# Tuning a nanobody against a TetR family regulator

The target is a TetR family transcriptional regulator from Oceanospirillales.

Target sequence: MPEDKKSLNRPDGRQPIKYRGRKARRSGSEQRRRTILEAALRVAIREGVRGIRHRAVAREANVPLSATTYYFKDINDLIIDTFTLFVEQTISEVNRFWVESGEQIEQLYSQLDDALDSRRIFAANMTDLAQAFVALQVNSQRERLLAEQALHQEALRSASLRDLVLGYRHDLLAELVGFYQRLGTSDPELDASLTNAVLIDCEYQCLLHGDDWEQQVPVRAILHRHFLQTLGLVD

Starting nanobody: QVQLVESGGGLVQAGGSLRLSCAASGSISSFNIMGWYRQAPGKQRELVAAIVGESFIMYADSVKGRFTLSRDNAKNTVYLQMNSLKPEDTAVYYCNVLSKGSYWGQGTQVTVSS

Predicted complex (target, then binder):
Amino acid sequence: MPEDKKSLNRPDGRQPIKYRGRKARRSGSEQRRRTILEAALRVAIREGVRGIRHRAVAREANVPLSATTYYFKDINDLIIDTFTLFVEQTISEVNRFWVESGEQIEQLYSQLDDALDSRRIFAANMTDLAQAFVALQVNSQRERLLAEQALHQEALRSASLRDLVLGYRHDLLAELVGFYQRLGTSDPELDASLTNAVLIDCEYQCLLHGDDWEQQVPVRAILHRHFLQTLGLVD
Amino acid sequence: QVQLVESGGGLVQAGGSLRLSCAASGSISSFNIMGWYRQAPGKQRELVAAIVGESFIMYADSVKGRFTLSRDNAKNTVYLQMNSLKPEDTAVYYCNVLSKGSYWGQGTQVTVSS
């Protein structure tokens, strides 16, 4: 039996990603459905949620309008599935970043002990990692950061998108929670939430300053202060 | 301090190839990012390709399959092999290194004629 390697169901305890549009039963139809969603995502990144309309998406996907209405009769299903695709792709990219950083992260832990100098070195290295993450997001993922802001704003008004965002935030924080659990802080989930808040604010400040962000936003200083405080090294 | 030495660029006909290189020296952390950005006249600077650490590579969608980023870790040098060039690839290409601070090259012009 060929395995269904395209299945979104996860047996590892995570909730499966659920899509609202018509399911495709054939590989060619699934490819067309995916092409329509990927086009809708490009429209959402460029123009926000209000740009997602059947005709605009059909033009972007280079498919007949009837194809978009066949798979997504209700425009709300297209919108929800578009942001579901965004979440799936973003979680995948973030997880890949952490996997590829894994050997360096293991090196950080192997050298950590209770000495103040050891903890200061650890904080500096975590600052380097976080700074790299912020810079990568701002310099290469600017439109996706803007689409994420649009998703968060729309989720305040849509119960379906609210549930998507709550799951998304839980999944994004999972590596940070694991990091703080292993570090042995007294409240790993709160510490992860604080780090996430600092990262989000750094990204937002950088977006506001545009191309001038490196001169105007003290990203490294903010992150370093945060990590020193988390390790109890700042009075 | 990080110092950058860029090379490559120039004029090429559509369908042609160019290879850019950027050598970085100085204090470079293990969680560095090295890569290439480009800016066409009247447009915002955009990522072309970047490598995080030793192996995580990102490409702009517009260059996937045509451009290849590689890194020589011993020399802290990245190479951008640009194949199947299109007039739309015409831009100033900038090397960037993020390692505690952010460092940019002077830029090199790539011009693709039709």
């Amino acid at each position: 039996m060929p395995e269904d390697k395209k299945s979104l169901n996860r047996p590892d305890g995570r909730q499966p990603i659920k899509y609202r549009g018509r399911k495709a039963r054939r590989s060619g139809s699934e490819q067309r459905r995916r092409t329509i969603l990927e086009a809708a995502l490009r429209v959402a990144i460029r123009e926000g949620v209000r740009g997602i309309r059947h005709r605009a998406v059909a033009r972007e996907a280079n498919v007949p309008l009837s194809a978009t209405t066949y798979y997504f009769k209700d425009i709300n299903d297209l919108i929800i599935d578009t942001f579901t695709l965004f979440v799936e792709q973003t979680i995948s990219e973030v997880n890949r970043f952490w996997v590829e950083s894994g050997e360096q992260i293991e090196q950080l832990y192997s050298q950590l002990d209770d000495a103040l100098d050891s903890r200061r070195i650890f904080a500096a290295n975590m600052t380097d990692l976080a700074q790299a993450f912020v810079a990568l997001q701002v310099n290469s993922q600017r439109e996706r950061l803007l689409a994420e802001q649009a998703l968060h704003q729309e989720a305040l008004r849509s119960a379906s998108l609210r549930d998507l965002v709550l799951g998304y935030r839980h999944d994004l924080l999972a590596e940070l929670v694991g990091f703080y659990q292993r570090l042995g802080t007294s409240d790993p989930e709160l510490d992860a939430s604080l780090t996430n808040a600092v990262l989000i604010d750094c990204e937002y400040q950088c977006l506001l300053h545009g191309d001038d962000w490196e001169q105007q936003v003290p990203v490294r200083a903010i992150l370093h202060r945060h990590f020193l405080q988390t390790l109890g090294l700042v009075d | 301090q990080v110092q950058l030495v860029e090379s490559g660029g120039g004029l090429v006909q559509a369908g042609g190839s160019l290879r850019l290189s950027c050598a970085a020296s100085g204090s470079i952390s293990s969680f560095n990012i090295m890569g290439w950005y480009r800016q066409a006249p009247g447009k915002q600077r955009e990522l072309v390709a970047a490598i995080v650490g030793e192996s995580f590579i990102m490409y702009a969608d517009s260059v996937k399959g045509r451009f290849t980023l590689s890194r020589d870790n011993a020399k802290n040098t990245v190479y951008l092999q640009m194949n199947s060039l299109k007039p739309e690839d015409t831009a100033v290409y900038y090397c960037n290194v993020l390692s505690k601070g952010s460092y940019w090259g002077q830029g090199t012009q790539v011009t693709v004629s039709s």

Nothing here has been measured: every structure and every effect on binding is a computed prediction.

## CDR1 and CDR3 against the target's helices

The nanobody's I33, in CDR1, rests against the target's A132 and L136. Is the I33R variant predicted to bind worse than its parent, the best design so far? Yes, worse, so the starting design remains the parent. The variant cannot be placed reliably on the target, which leaves its contacts unknown. A long, charged arginine is probably a poor match for this nonpolar patch.

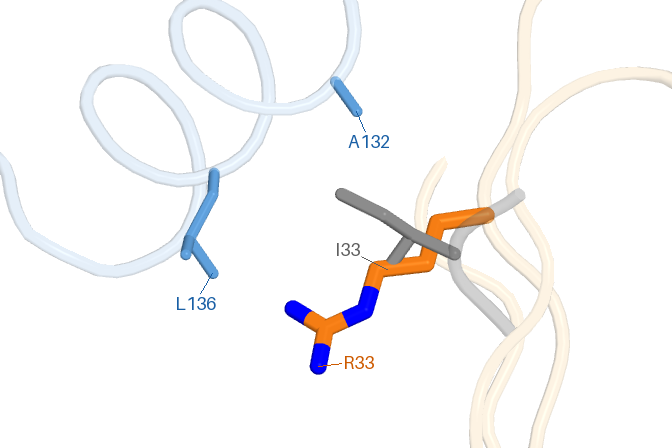
I33R beside target residues A132 and L136, with the old side chain in gray, the new one in orange and the target's residues in blue. In every panel, a dashed line is a polar contact in that particular model; the text goes by what most predictions agree on, which may be fewer bonds.

F31, in the same loop, lies against the target's Q104, L108, D128 and L129. Does F31Q strengthen the nanobody's hold? No, predicted binding gets weaker, and the mutation is dropped. No trustworthy bound structure emerges, but a polar amide would be expected to cover the target's leucines less well than a phenyl ring does.

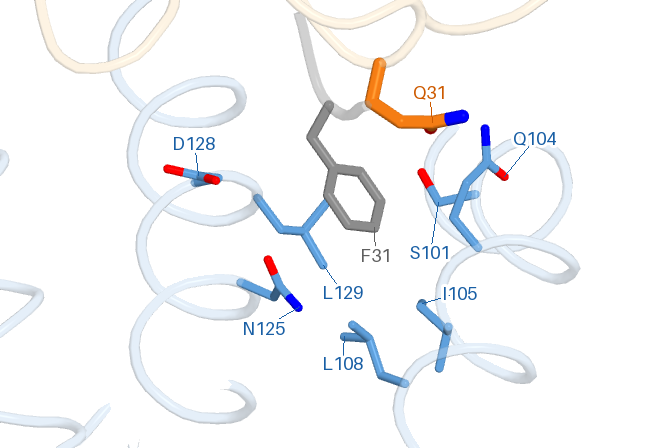
F31Q laid onto the parent's pose, among target residues including Q104, L108, D128 and L129.

In CDR3, K100 hydrogen-bonds through its backbone to the target's Q131 and leans on the target's R220. Might K100G be bad news for binding? No, the prediction is good news, and K100G joins the parent. Glycine keeps the backbone bond to Q131 and adds one to R220. Removing the lysine probably relieves repulsion between positive charges, and glycine's flexibility may help the backbone turn toward the arginine.

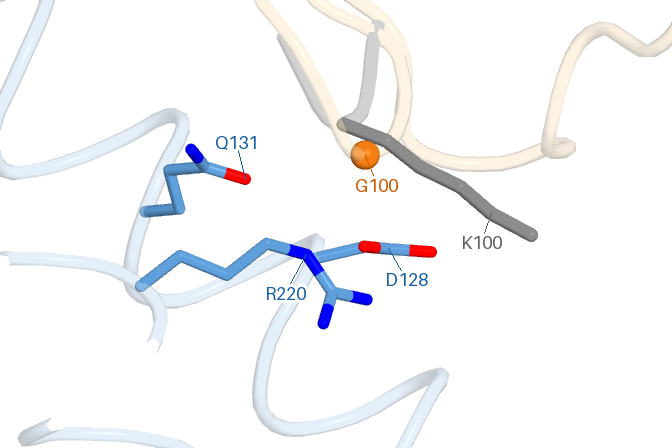
K100G with target residues D128, Q131 and R220.

## The surface under CDR1 and CDR2

The backbone of S30 in CDR1 hydrogen-bonds to the target's Q104, while A50 in CDR2 only grazes the target's L136. Would S30Y and A50Q, adopted together, be worth keeping? No, predicted binding declines sharply, and both are discarded. The modelled complex is too uncertain to show new contacts. Each mutation puts a much larger side chain in place of a small one, so crowding is plausible, but neither can be blamed alone.

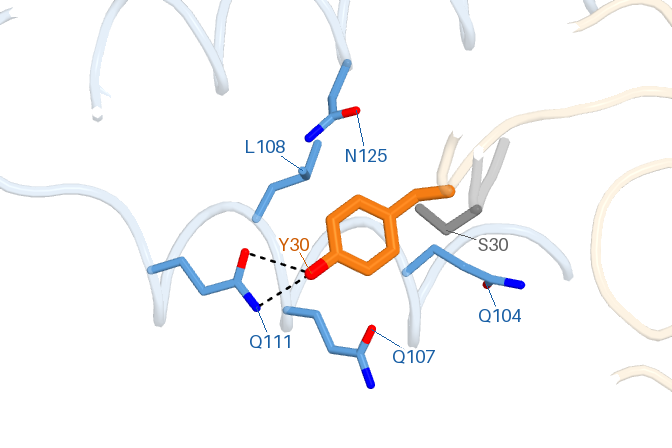
S30Y with target residues Q104, Q107, L108, Q111 and N125.

S55, in CDR2, makes only slight contact with the target's E100 in this parent. Is the S55Y variant expected to bind worse? Yes, worse, and serine stays. The tyrosine does reach the target, lying against E103 and Q104, so the contacts alone do not explain the loss. Perhaps covering these polar groups with a ring displaces water without giving enough in return.

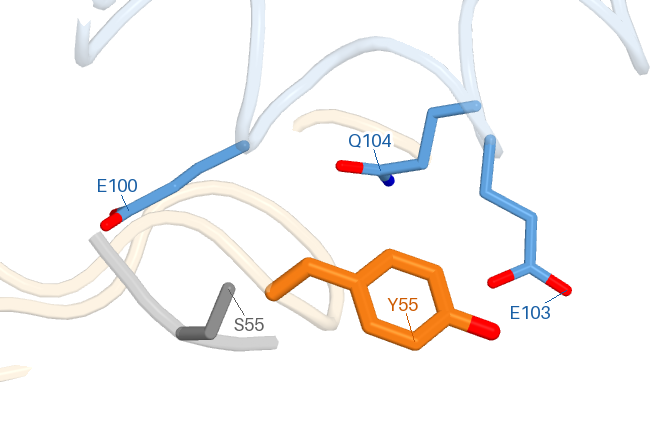
S55Y with target residues E100, E103 and Q104.

The parent's F31 sits among the target's Q104, I105, L108, N125, D128 and L129, and its I57, in CDR2, brushes the target's R96. Do F31L and I57D together tighten the grip? No, computed binding gets much weaker, and neither is kept. With no dependable pose, the cause is open. Leucine may fill the ring's site incompletely, aspartate may unsettle CDR2, or both may contribute.

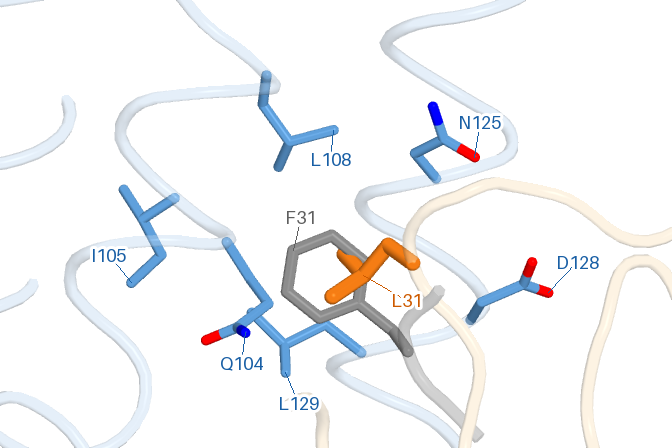
F31L with target residues Q104, I105, L108, N125, D128 and L129.

May one ask whether F31V alone, replacing the ring that lies against the target's I105, L108 and L129, is bad news for binding? Yes, it is predicted to be, and the parent is unchanged. The valine's position in the complex is uncertain. Since valine is nonpolar but short and branched, the result suggests that this site needs reach and shape as well as hydrophobicity.

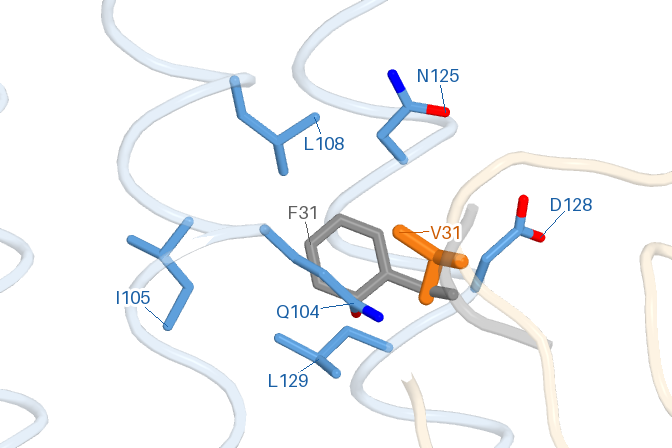
F31V among target residues including I105, L108 and L129.

In CDR2, V52 nestles against the target's F97 and L136, while I57 just reaches the target's R96. If V52P and I57V were adopted, would they be worth keeping? No, modelled binding falls steeply, so both are left behind. No convincing bound arrangement is found. Proline restricts the backbone and removes an amide hydrogen, which could distort the loop, although this round cannot separate its effect from that of I57V.

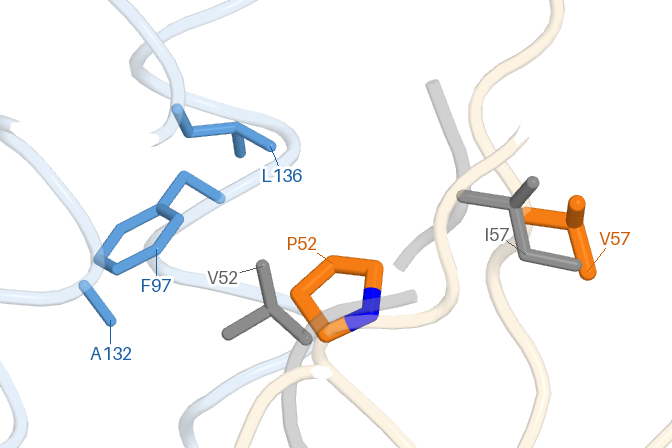
V52P and I57V with target residues F97, A132 and L136.

F31Y adds a hydroxyl to the nanobody ring that sits by the target's I105, L108 and L129. Is this variant predicted to bind worse? Yes, far worse, and phenylalanine stays. Its contacts cannot be read with confidence. A snug, largely nonpolar site with no room or partner for a hydroxyl would account for this result, and would also fit the losses with glutamine and valine.

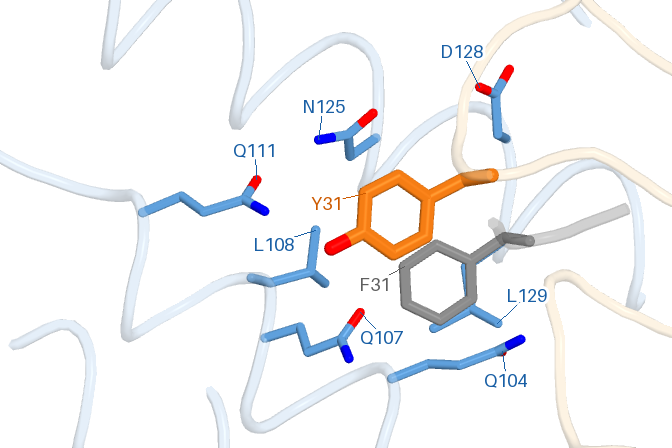
F31Y among target residues including Q104, L108, N125 and L129.

The nanobody's A50 has only a glancing contact with the target's L136. Does A50Y strengthen the hold on the target? No, predicted binding gets far weaker, and alanine is retained. The variant has no reliable placement, so crowding is only an inference, though it fits the loss in the round that included A50Q. A residue that makes little contact does not necessarily have room to grow.

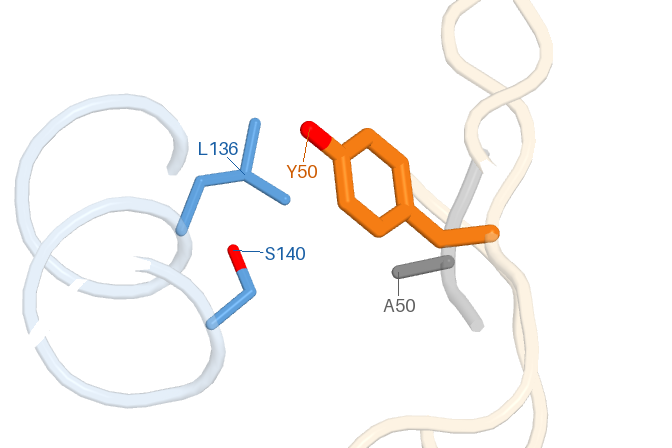
A50Y with target residues L136 and S140.

F56, in CDR2, spreads across the target's R96, F97, E100 and L136. Could F56L be bad news for binding? Yes, the computed result is bad news, and the ring stays. Where the leucine would sit is unresolved. It probably cannot reproduce the broad, flat face that phenylalanine offers to the target's F97 and its neighbours.

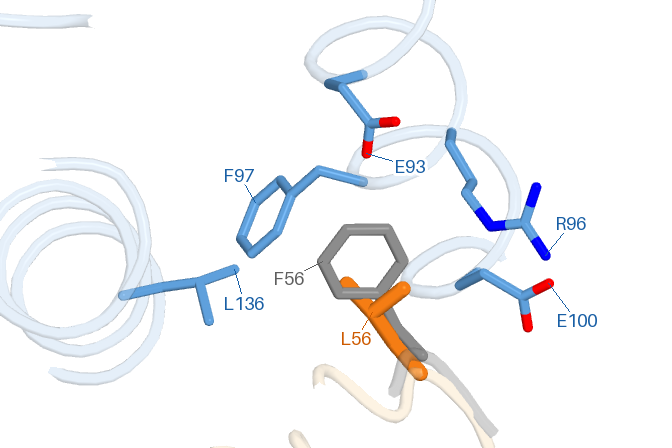
F56L with target residues E93, R96, F97, E100 and L136.

## Around the target's A132 and out to the rim

The parent still has I33 resting on the target's A132 and L136. Would I33L be worth keeping? Yes, predicted binding improves greatly, and I33L is carried forward alongside K100G. Leucine keeps those contacts and also reaches the target's A135. Elsewhere, the nanobody's S29 now meets the target's D128, and its V52 meets A132. Leucine and isoleucine are the same size, so the gain probably comes from shape: branching farther from the backbone may let the side chain settle better against the helix.

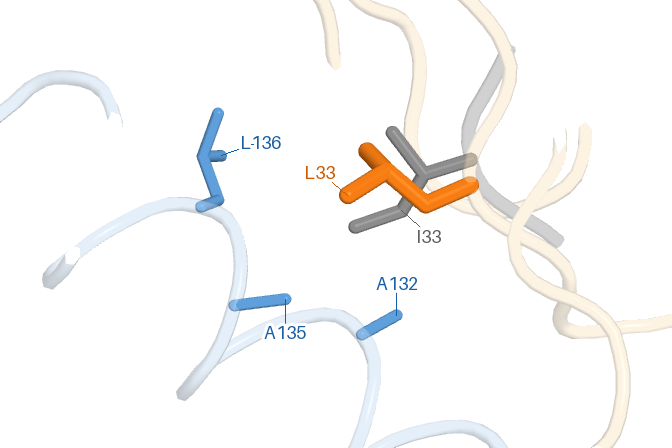
I33L with target residues A132, A135 and L136.

In this parent, V52 touches the target's A132, and S55 hydrogen-bonds to the backbone of the target's E100. Is a variant with V52L and S55K expected to bind worse? No, better, and both mutations enter the parent. L52 spans the target's F97, L129 and A132, while K55 lies along E100 and forms a salt bridge with the target's E103.

CDR1 shifts too. Its S30 and F31 gain contact with the target's Q107 and its N32 hydrogen-bonds to the target's D128, while S29 lets go of D128 and S30 loses its backbone bond to the target's Q104. Fuller nonpolar packing and a complementary charge are both plausible causes, but neither mutation is tested alone.

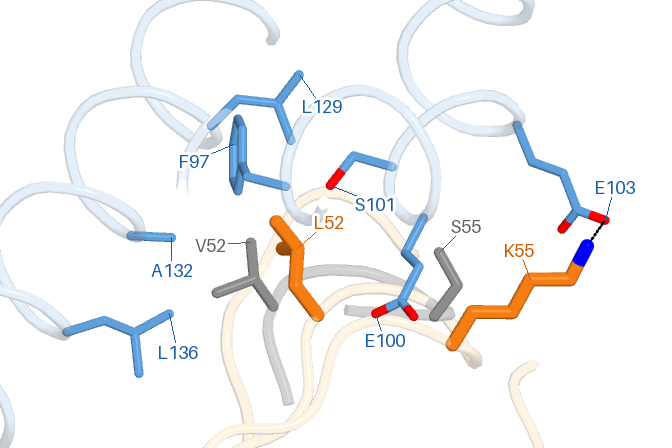
V52L and S55K among target residues including F97, E100, E103, L129 and A132.

L33 now lies against the target's A132 and L136, and S102 in CDR3 hydrogen-bonds to the target's E214. Do L33N and S102T strengthen the nanobody's hold? No, modelled binding gets much weaker, and the parent stands. N33 touches A132 but loses L136, and T102 touches E214 without the hydrogen bond. CDR1 returns to earlier contacts, giving up the target's Q107, and framework Y37 settles against the target's N139. The lost nonpolar contact, the lost bond to E214, or both could be responsible.

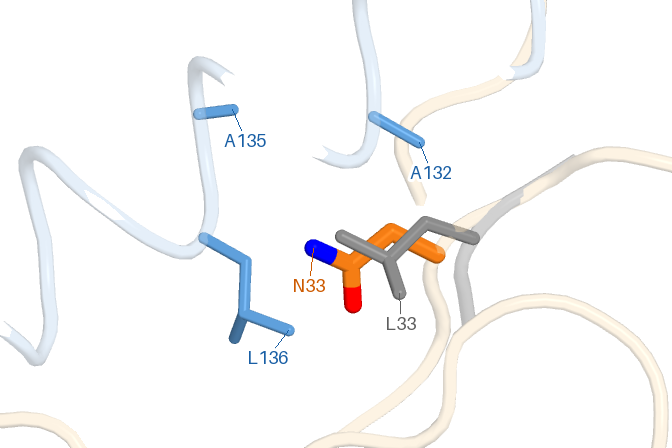
L33N with target residues A132, A135 and L136.

The parent's L33 covers the target's A132 and L136, and its L98, in CDR3, leans on the target's Q131. Might L33A together with L98I be bad news for binding? No, the prediction is neither good nor bad, and the parent is kept. A33 hardly reaches A132, while I98 contacts the target's Q131, A132 and A135. CDR1 again trades the target's Q107 for earlier contacts. Isoleucine may make up for the smaller residue at 33 by covering the same helix from CDR3, though the paired change cannot establish that.

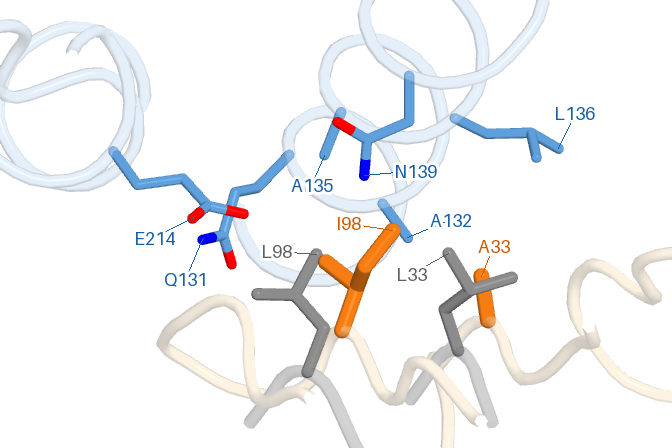
L98I and L33A among target residues including Q131, A132, A135 and L136.

## The whole interface

The best design carries I33L, V52L, S55K and K100G. It is predicted to bind far better than the starting nanobody, and its interface is modelled with confidence.

Final sequence: QVQLVESGGGLVQAGGSLRLSCAASGSISSFNLMGWYRQAPGKQRELVAAILGEKFIMYADSVKGRFTLSRDNAKNTVYLQMNSLKPEDTAVYYCNVLSGGSYWGQGTQVTVSS

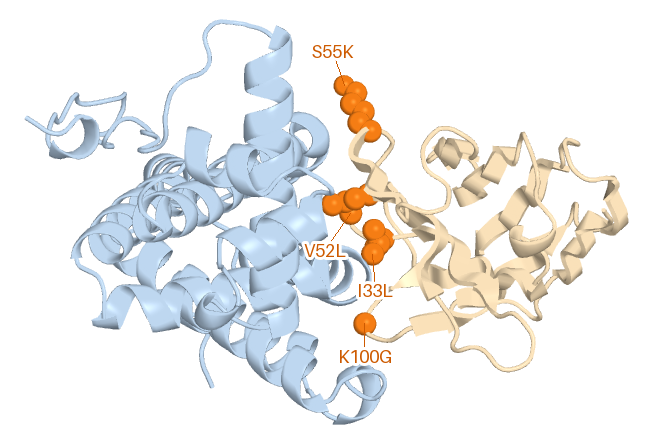
The whole final complex, with the target in pale blue, the nanobody in pale orange and the side chains that differ from the start as orange spheres.

What does this target want from a binder? The predictions favor a closely fitted nonpolar core. In the nanobody, that means phenylalanine at 31 against the target's L108 and L129, phenylalanine at 56 against its F97 and L136, and leucine at 33 over its A132 and L136. Leucine at 52 extends this core and is favored as a pair with lysine at 55, which meets the target's E103.

Around the core, the favored design has glycine at 100, with its backbone bonded to the target's Q131, and keeps serine at 102 as a hydrogen-bond partner for the target's E214.

The predictions argue against arginine at 33, smaller or more polar replacements for F31, leucine at 56, and tyrosine at 50 or 55. Proline at 52 and asparagine at 33 also call for caution, although each is seen only alongside another mutation.